# An antibody Fv against a DUF3509 domain protein

The starting design was an antibody Fv directed at a DUF3509 domain-containing protein from Gammaproteobacteria. How it sat on this target was uncertain, since modelling gave it no reliable position.

Target sequence: MENGHRQLVEKLFAPLRATFSRPRPDGSVVLSLIDEADTTAYSRVLQKLQINDSNAFNQSLEDIRLELAVRAGNIPAEMRKVLKEQDSIISYHHA

Starting design: VH: QVQLVQSGAEVKKPGASVKVSCKGSGYTFTSYSIHWVRQAPGQRLEWIGEIYPGKGTTYYNQKFKGRVTLTVDISASTAYMELSSLRSEDTAVYYCAREYHIDKYLDALDVWGQGTLVTVSS VL: DVVMTQSPLSLPVTPGEPASISCRSSQSLLLVKGISQLNWYLQKPGQSPQLLIYGASNRASGVPDRFSGSGSGTDFTLKISRVEAEDVGVYYCMQTLQNPLTFGQGTKVEIK

Computed backbone of the complex, before any changes:
């Protein structure tokens, strides 16, 4: 189960490595993305449905990609301009 | 005190089944999963599976799938491991252990039963 | 399955001297907050295993401070700063990241 998921996640988020925890009592797992310094760059609890349904899993990966892009400042130039003019710091979501 | 007390030693012939009990006390039985681990003489510890008493959810080591069944009796605060089609290689001490959650990311098998020797011989 | 490999497998020690046990996993055990899903156990002769260290570096309740764990990811170490006679037995590392839970081969510590 996790091997195919891990390969997909690592392809999408290269060069980050991915780990999936063993299932918790409710069937959920923790997905962690780990950088080259062995630091957890991102973690998120995925519910049983998000793991077992391909569409839900792919949507979760898109949500993670967007969160990482916002955190790293890889937002569209138009949006970066608006945020700088508001004198605000982009909020990141953590699991 | 949190305790896990196991049933006594068993001597079985090849092809038989064995059912080992593990009674929990000193904690809320349905709040923690129970793991089963065995150790053949002179060998490393080997995980058999786990059961979460609240929902009855089980996870098995694929090595034992089809031969092992984990169950609970919530009213007796007791977990059971049944191993069927016994072979001489199944001779081992069988342990139950409680999984303790420090937080949502960190856990351990913190309390172990005293072990149950199952001897399979003709 | 995650393969756990311990070294050495036999460790004769002189009382009062330090001991060091290595454990390596076939894949990273890191999950969150720099915490690796690795536990250490001691099985004294004739006893069930007892938890020593959880999360690679945290001592379980009642474990003397001469025991310390370190490492992250795939490489872990258990150290005993001064071995005492009561420390004899077999030490196991165990990963809790993936099912099936898997143990190292064990390191037998004995007084020489």

All structures and outcomes here were computed, and none was tested by experiment. Each mutant was built on the best design so far, called the incumbent, and compared with it. Residues are numbered sequentially along VH, VL and the target, without an antibody numbering scheme.

## The light-chain loops and CDR-H2

Mutant 1 combined VL V32L in CDR-L1 with VL Q98H in CDR-L3, and it ranked lower than the starting design. Leucine lengthened a hydrophobic side chain, while histidine replaced a flexible amide with a ring. Neither design could be placed reliably on the target, so contacts could not explain the difference. Both mutations were dropped.

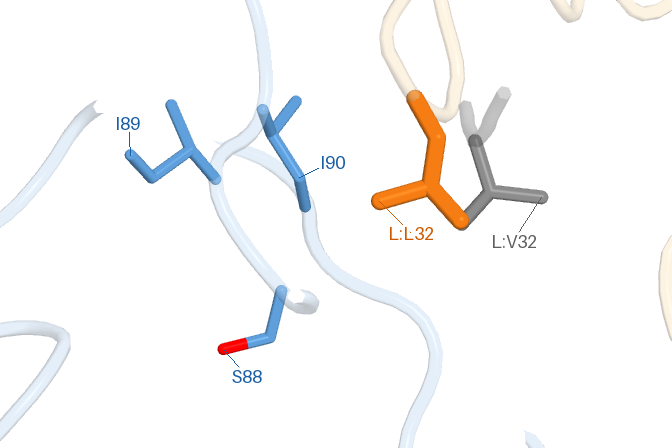
VL V32L near target Ser88, Ile89 and Ile90, with the old binder laid onto the new pose, the old side chain in gray, the new one in orange and target residues in blue. Only one of the repeated predictions is pictured each time, with dashes for its possible hydrogen bonds; some don't hold up in repeat predictions, and the text doesn't count them.

Mutant 2, carrying VH E50K in CDR-H2 and VL S28G in CDR-L1, underperformed in silico. One mutation reversed a charge, and the other removed a hydroxyl group and allowed the backbone more freedom. The binding position remained uncertain, and the effects of the two could not be separated. The starting design stayed the incumbent.

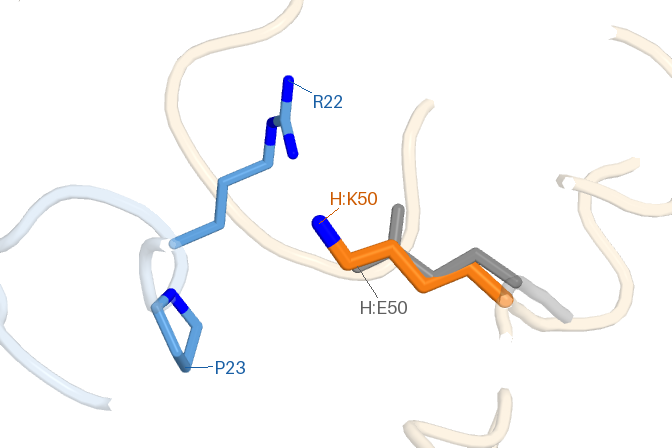
VH E50K shown with target Arg22 and Pro23.

## CDR-H3 and CDR-L1

Mutant 3 introduced VH D107A in CDR-H3 and ranked higher. The Fv now took up a defined position, in which VH Ala107 just grazed Arg22 in a loop of the target. So faint a contact hardly explained the gain, which may instead have come from a change in how CDR-H3 settled. This mutant became the incumbent.

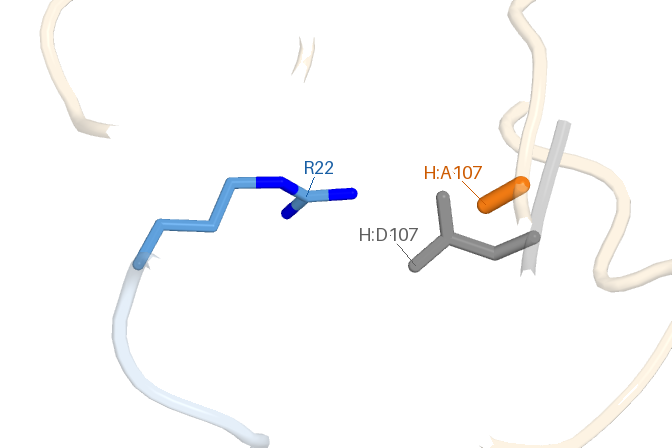
VH D107A shown with target Arg22.

With VL L30V in CDR-L1, mutant 4, predicted affinity rose sharply. VL Leu30 had rested against target Ile34 and Asp38 and made a backbone hydrogen bond to target Thr19. Valine kept the packing and gave up that bond. Elsewhere, VL Ser28 gained a hydrogen bond to target Asp38, while VH Thr57 and VH Tyr59 came to lie against target Pro25 and Arg24, respectively. Gains on both chains suggested that the shorter, beta-branched side chain let the whole Fv seat more closely. The mutation was carried forward.

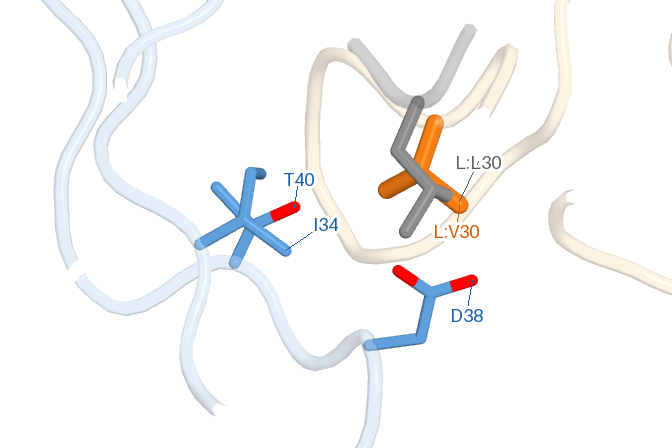
VL L30V beside target Ile34, Asp38 and Thr40.

Mutant 5 paired the reversion VH A107D with VL G34N in CDR-L1 and was superior by the score. The restored VH Asp107 formed a salt bridge with target Arg22. VL Gly34 had offered only a backbone hydrogen bond to target Thr40. Asparagine retained it, added hydrogen bonds to the backbone and side chain of that threonine, and packed against target Thr39, although VL Val30 lost its packing on target Ile34.

An amide suits such a polar loop because it can both donate and accept hydrogen bonds. Since aspartate at VH 107 had earlier ranked below alanine, the asparagine was a plausible source of the gain, but the background had changed and no mutant isolated it. Both mutations passed into the incumbent.

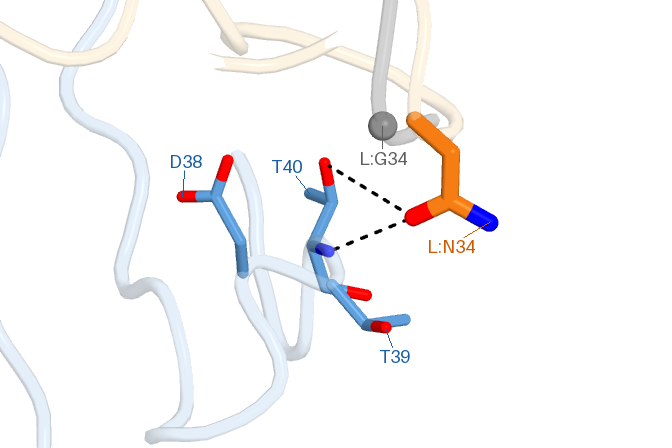
VL G34N beside target Asp38, Thr39 and Thr40.

Mutant 6, VL L97E in CDR-L3, ranked far lower. VL Leu97 had packed against Thr19 on a target strand, and its backbone had been hydrogen-bonded to the backbone of target Arg22. With glutamate, the Fv no longer had a dependable placement. A carboxylate is costly to remove from water, and it probably could not fill the space that leucine had occupied. The leucine was retained.

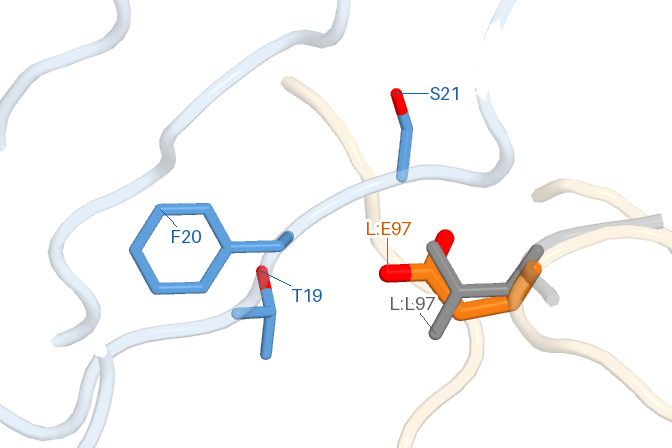
VL L97E shown with target Thr19, Phe20 and Ser21.

Mutant 7 changed CDR-H3 at two positions, VH K104D and VH D107F, and outperformed the incumbent in silico. VH Lys104 had only brushed target Arg24 and Val45, whereas VH Asp104 made a backbone hydrogen bond to target Arg24. At VH 107, phenylalanine replaced the salt bridge to target Arg22 with packing against the same residue. VL Thr96 lost a backbone hydrogen bond to that arginine.

Both substitutions made chemical sense: one removed a positive charge near an arginine, and the other supplied an aromatic ring, which can lie favorably against arginine's long side chain and flat guanidinium group. Their separate contributions were unknown, and they were carried forward together.

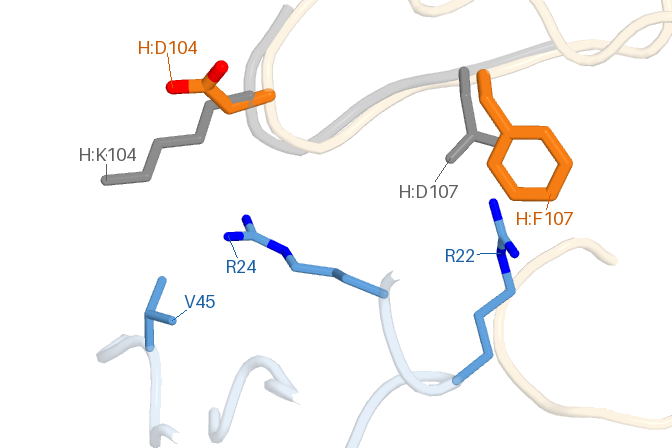
VH K104D and VH D107F with target Arg22, Arg24 and Val45.

## CDR-L3 at the target's Arg22 loop

In mutant 8, VL N99E, predicted affinity fell steeply. VL Asn99 had packed against target Arg22. Glutamate did so too and also reached target Pro23, but it formed no salt bridge despite the complementary charge. Across the interface, VH Thr57 lost its packing and hydrogen bond with target Pro25, and VH Tyr59 lost its hydrogen bond to the backbone of target Arg24. The longer side chain may have shifted the target loop away from CDR-H2 while offering little in return. The incumbent was unchanged.

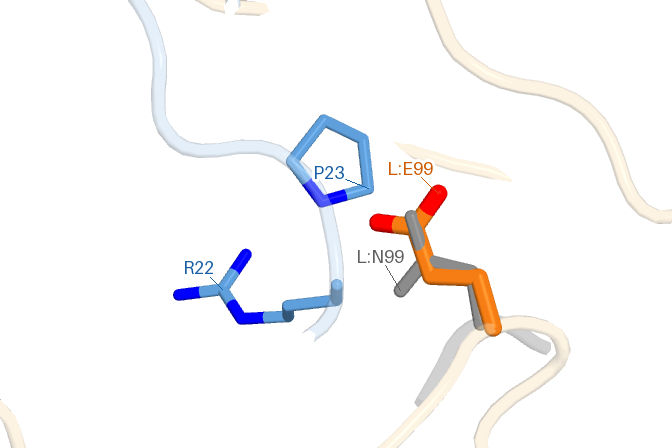
VL N99E beside target Arg22 and Pro23.

Mutant 9 carried VL N99Y and was markedly inferior by the score. Tyrosine packed against target Arg22 and Pro23 and added a hydrogen bond to the arginine. However, VH Thr57 no longer packed on target Pro25, and VH Asp104 lost its backbone hydrogen bond to target Arg24. Both larger residues at VL 99 had thus gained local contact as the heavy chain lost some, suggesting that the site had little spare room. Asparagine was kept.

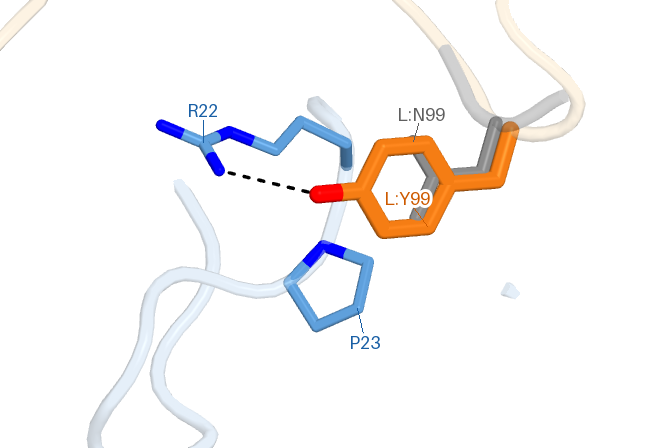
VL N99Y beside target Arg22 and Pro23.

## CDR-L1 near the target's Asp38

Mutant 10, VL V30F, underperformed by a wide margin in silico. In the incumbent, VL Val30 lay in light contact with target Thr19, Ile34, Asp38 and Thr40. Phenylalanine pressed against target Asp38, and its neighbors lost contacts: the hydrogen bond from VL Ser28 to target Asp38, the packing of VL Val32 on target Ser43, and the backbone hydrogen bond from VL Asn34 to target Thr40. Together with the leucine result, this implied that bulk at VL 30 disturbed the fit of the surrounding loop. Valine stayed.

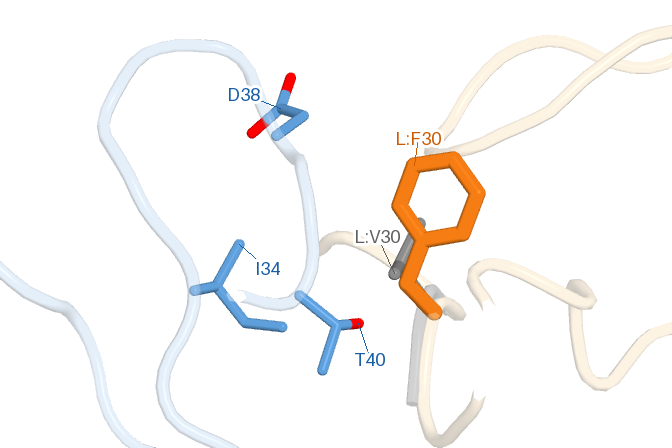
VL V30F with target Ile34, Asp38 and Thr40.

## Both chains around the target's Arg22 loop

Mutant 11 introduced VH H101W in CDR-H3 and ranked about level with the incumbent. VH His101 had scarcely reached target Arg22, whereas tryptophan packed against target Arg24 and Pro25. Target Arg22 also gained a hydrogen bond from VL Asn99 and packing from VL Leu101. In exchange, VH Thr57 and Tyr59 lost the same contacts as in mutant 8. This time the gains appeared to offset the losses, and the mutation was not adopted.

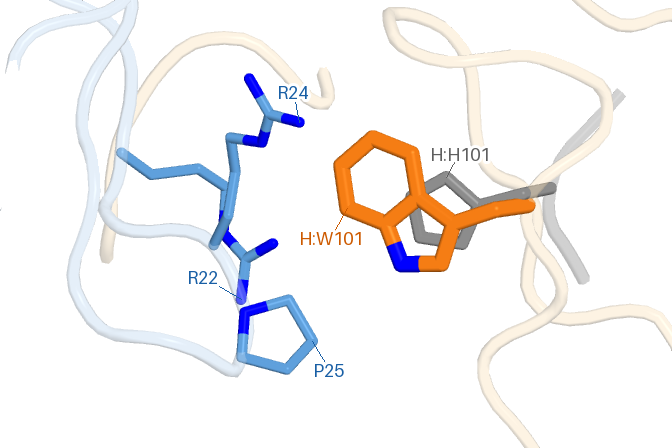
VH H101W with target Arg22, Arg24 and Pro25.

For mutant 12, VL L101W in CDR-L3, predicted affinity fell greatly. VL Leu101 had made only glancing contact with target Arg22, yet with tryptophan the complex could not be modelled with confidence. The indole may have crowded the arginine or the neighboring antibody loops, since a light contact need not mean empty space. The incumbent stood.

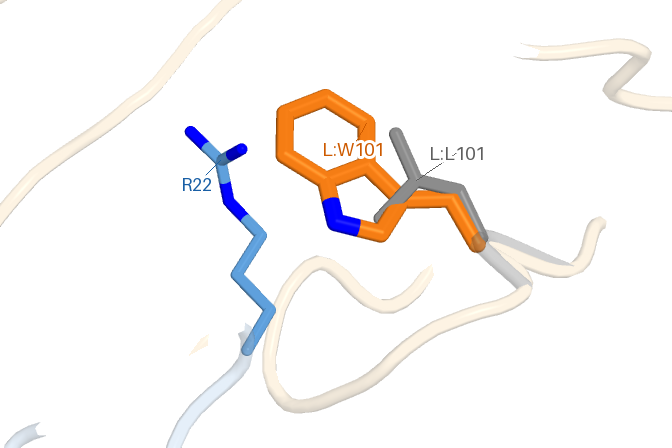
VL L101W near target Arg22, with the mutant laid onto the earlier design's pose.

Mutant 13 combined VH Y59L with VL L97D and ranked far below the incumbent. VH Tyr59 had packed on target Pro23 and hydrogen-bonded to the backbone of target Arg24, and leucine had neither its ring nor its hydroxyl. Aspartate replaced the VL leucine that lay against target Thr19 and paired its backbone with target Arg22. No trustworthy binding position emerged. The result echoed that of glutamate at VL 97, so the acid may have been enough, leaving the cost of losing the tyrosine unresolved. Neither mutation was kept.

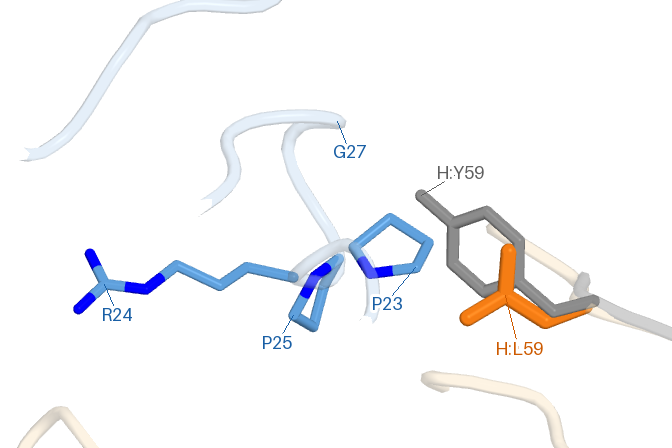
VH Y59L with target Pro23, Arg24, Pro25 and Gly27, the mutant being laid onto the earlier design's pose.

## The CDR-H2 and CDR-L1 flanks

Mutant 14, with VH T57W and VL L31Q, was far inferior by the score. VH Thr57 had packed on target Pro25 and hydrogen-bonded to its backbone, while tryptophan lay instead against target Asp26, Gly27 and Lys48. VL Gln31 preserved leucine's packing on target Ser21 and backbone hydrogen bond to target Thr40, but lost the packing on target Val30 and the backbone hydrogen bond to target Ser32.

New packing appeared between VH His101 and target Pro25 and between VL Val30 and target Asp38, and VL Val32 moved from target Ser43 to target Val30. Meanwhile, VH Tyr59 and Asp104 lost their hydrogen bonds to target Arg24. Either the added bulk in CDR-H2 or the polar residue at a hydrophobic contact could have been responsible, and both mutations were discarded.

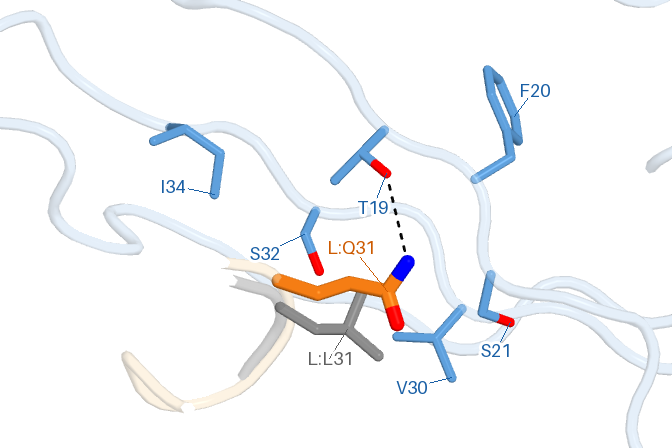
VL L31Q with target Thr19, Phe20, Ser21, Val30, Ser32 and Ile34.

Mutant 15, VL S28Y, left predicted affinity essentially unchanged. Serine's hydrogen bond to target Asp38 gave way to tyrosine packing on target Arg17, and VL Val30 gained a backbone hydrogen bond to target Thr19 and packing on target Ile34. Against this, VH Asp104 lost its bond to target Arg24, VL Val32 its packing on target Ser43, and VL Asn34 a hydrogen bond to target Thr40. The position seemed to accommodate a large ring through an even exchange of contacts. The incumbent kept its serine.

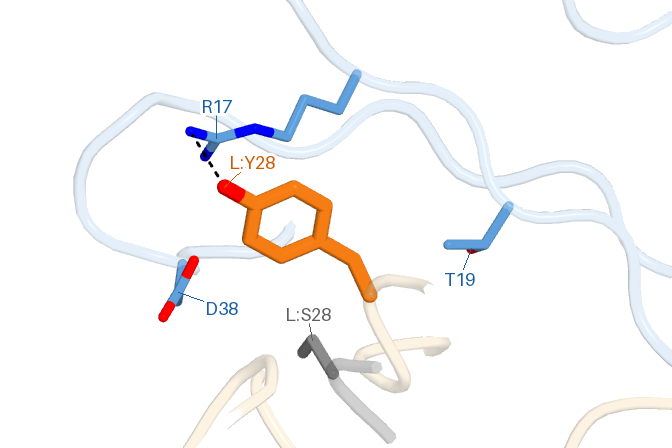
VL S28Y with target Arg17, Thr19 and Asp38.

Mutant 16 joined VH T57M to VL V30A and underperformed heavily in silico. Methionine still packed on target Pro25 but, lacking a hydroxyl, lost the hydrogen bond to its backbone. VL Ala30 skimmed the same target residues as valine. VL Leu31 gained a backbone hydrogen bond to target Ser43, while VH Asp104 lost its bond to target Arg24, and VL Val32 and Asn34 lost their packing on target Ser43 and Thr39, respectively. The missing hydroxyl, an undersized residue at VL 30, or both may have loosened the fit. Neither mutation was adopted.

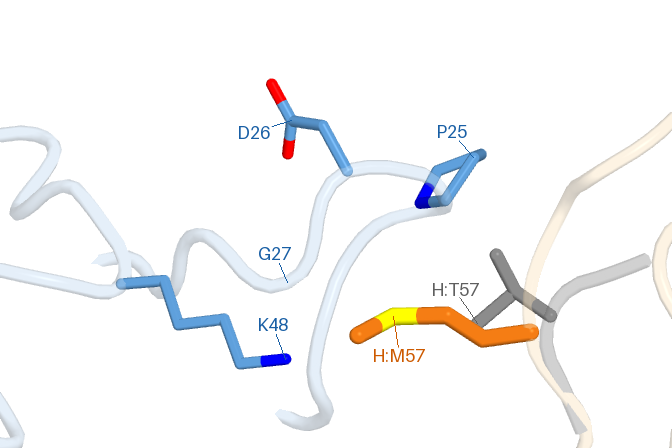
VH T57M with target Pro25, Asp26, Gly27 and Lys48.

## The interface as a whole

The best design was mutant 7, which ranked far higher than the start and had a confidently predicted interface. It differed from the start by VH K104D, VH D107F, VL L30V and VL G34N.

Final design: VH: QVQLVQSGAEVKKPGASVKVSCKGSGYTFTSYSIHWVRQAPGQRLEWIGEIYPGKGTTYYNQKFKGRVTLTVDISASTAYMELSSLRSEDTAVYYCAREYHIDDYLFALDVWGQGTLVTVSS VL: DVVMTQSPLSLPVTPGEPASISCRSSQSLVLVKNISQLNWYLQKPGQSPQLLIYGASNRASGVPDRFSGSGSGTDFTLKISRVEAEDVGVYYCMQTLQNPLTFGQGTKVEIK

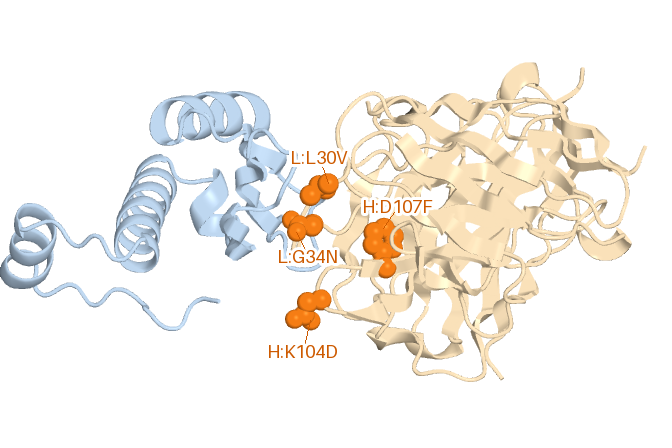
The whole final complex, with the target in pale blue, the binder in pale orange and the side chains that differ from the start as orange spheres.

The predictions favored a binder that held the target loop from Arg22 to Pro25 with both chains. Target Arg22 was met by acids, VH Glu50 and Glu99, which formed salt bridges, and by packing from the aromatic VH Phe107 and the compact VL Asn99. VH Asp104 bonded to target Arg24, while VH Tyr52, Thr57 and Tyr59 covered the prolines, the latter two also offering hydroxyls to the loop's backbone.

On the target's strands, the favored design placed hydrophobic or aromatic side chains: VL Leu97 against target Thr19, and VL Leu31 and VH Tyr105 against target Val30. Amides supplied hydrogen bonds, from VL Gln98 to the backbone of target Phe20 and from VL Asn34 to target Thr40. Many of these roles rested on modelled contacts alone, whereas single mutations directly supported valine at VL 30, leucine at VL 97 and 101, and asparagine at VL 99.

The predictions disfavored an acid at VL 97, side chains larger than valine at VL 30 or asparagine at VL 99, and tryptophan at VL 101. Large rings were tolerated at VH 101 and VL 28 but brought no net gain. Above all, they favored side chains sized so that CDR-L1 and the heavy-chain loops could engage the target at the same time.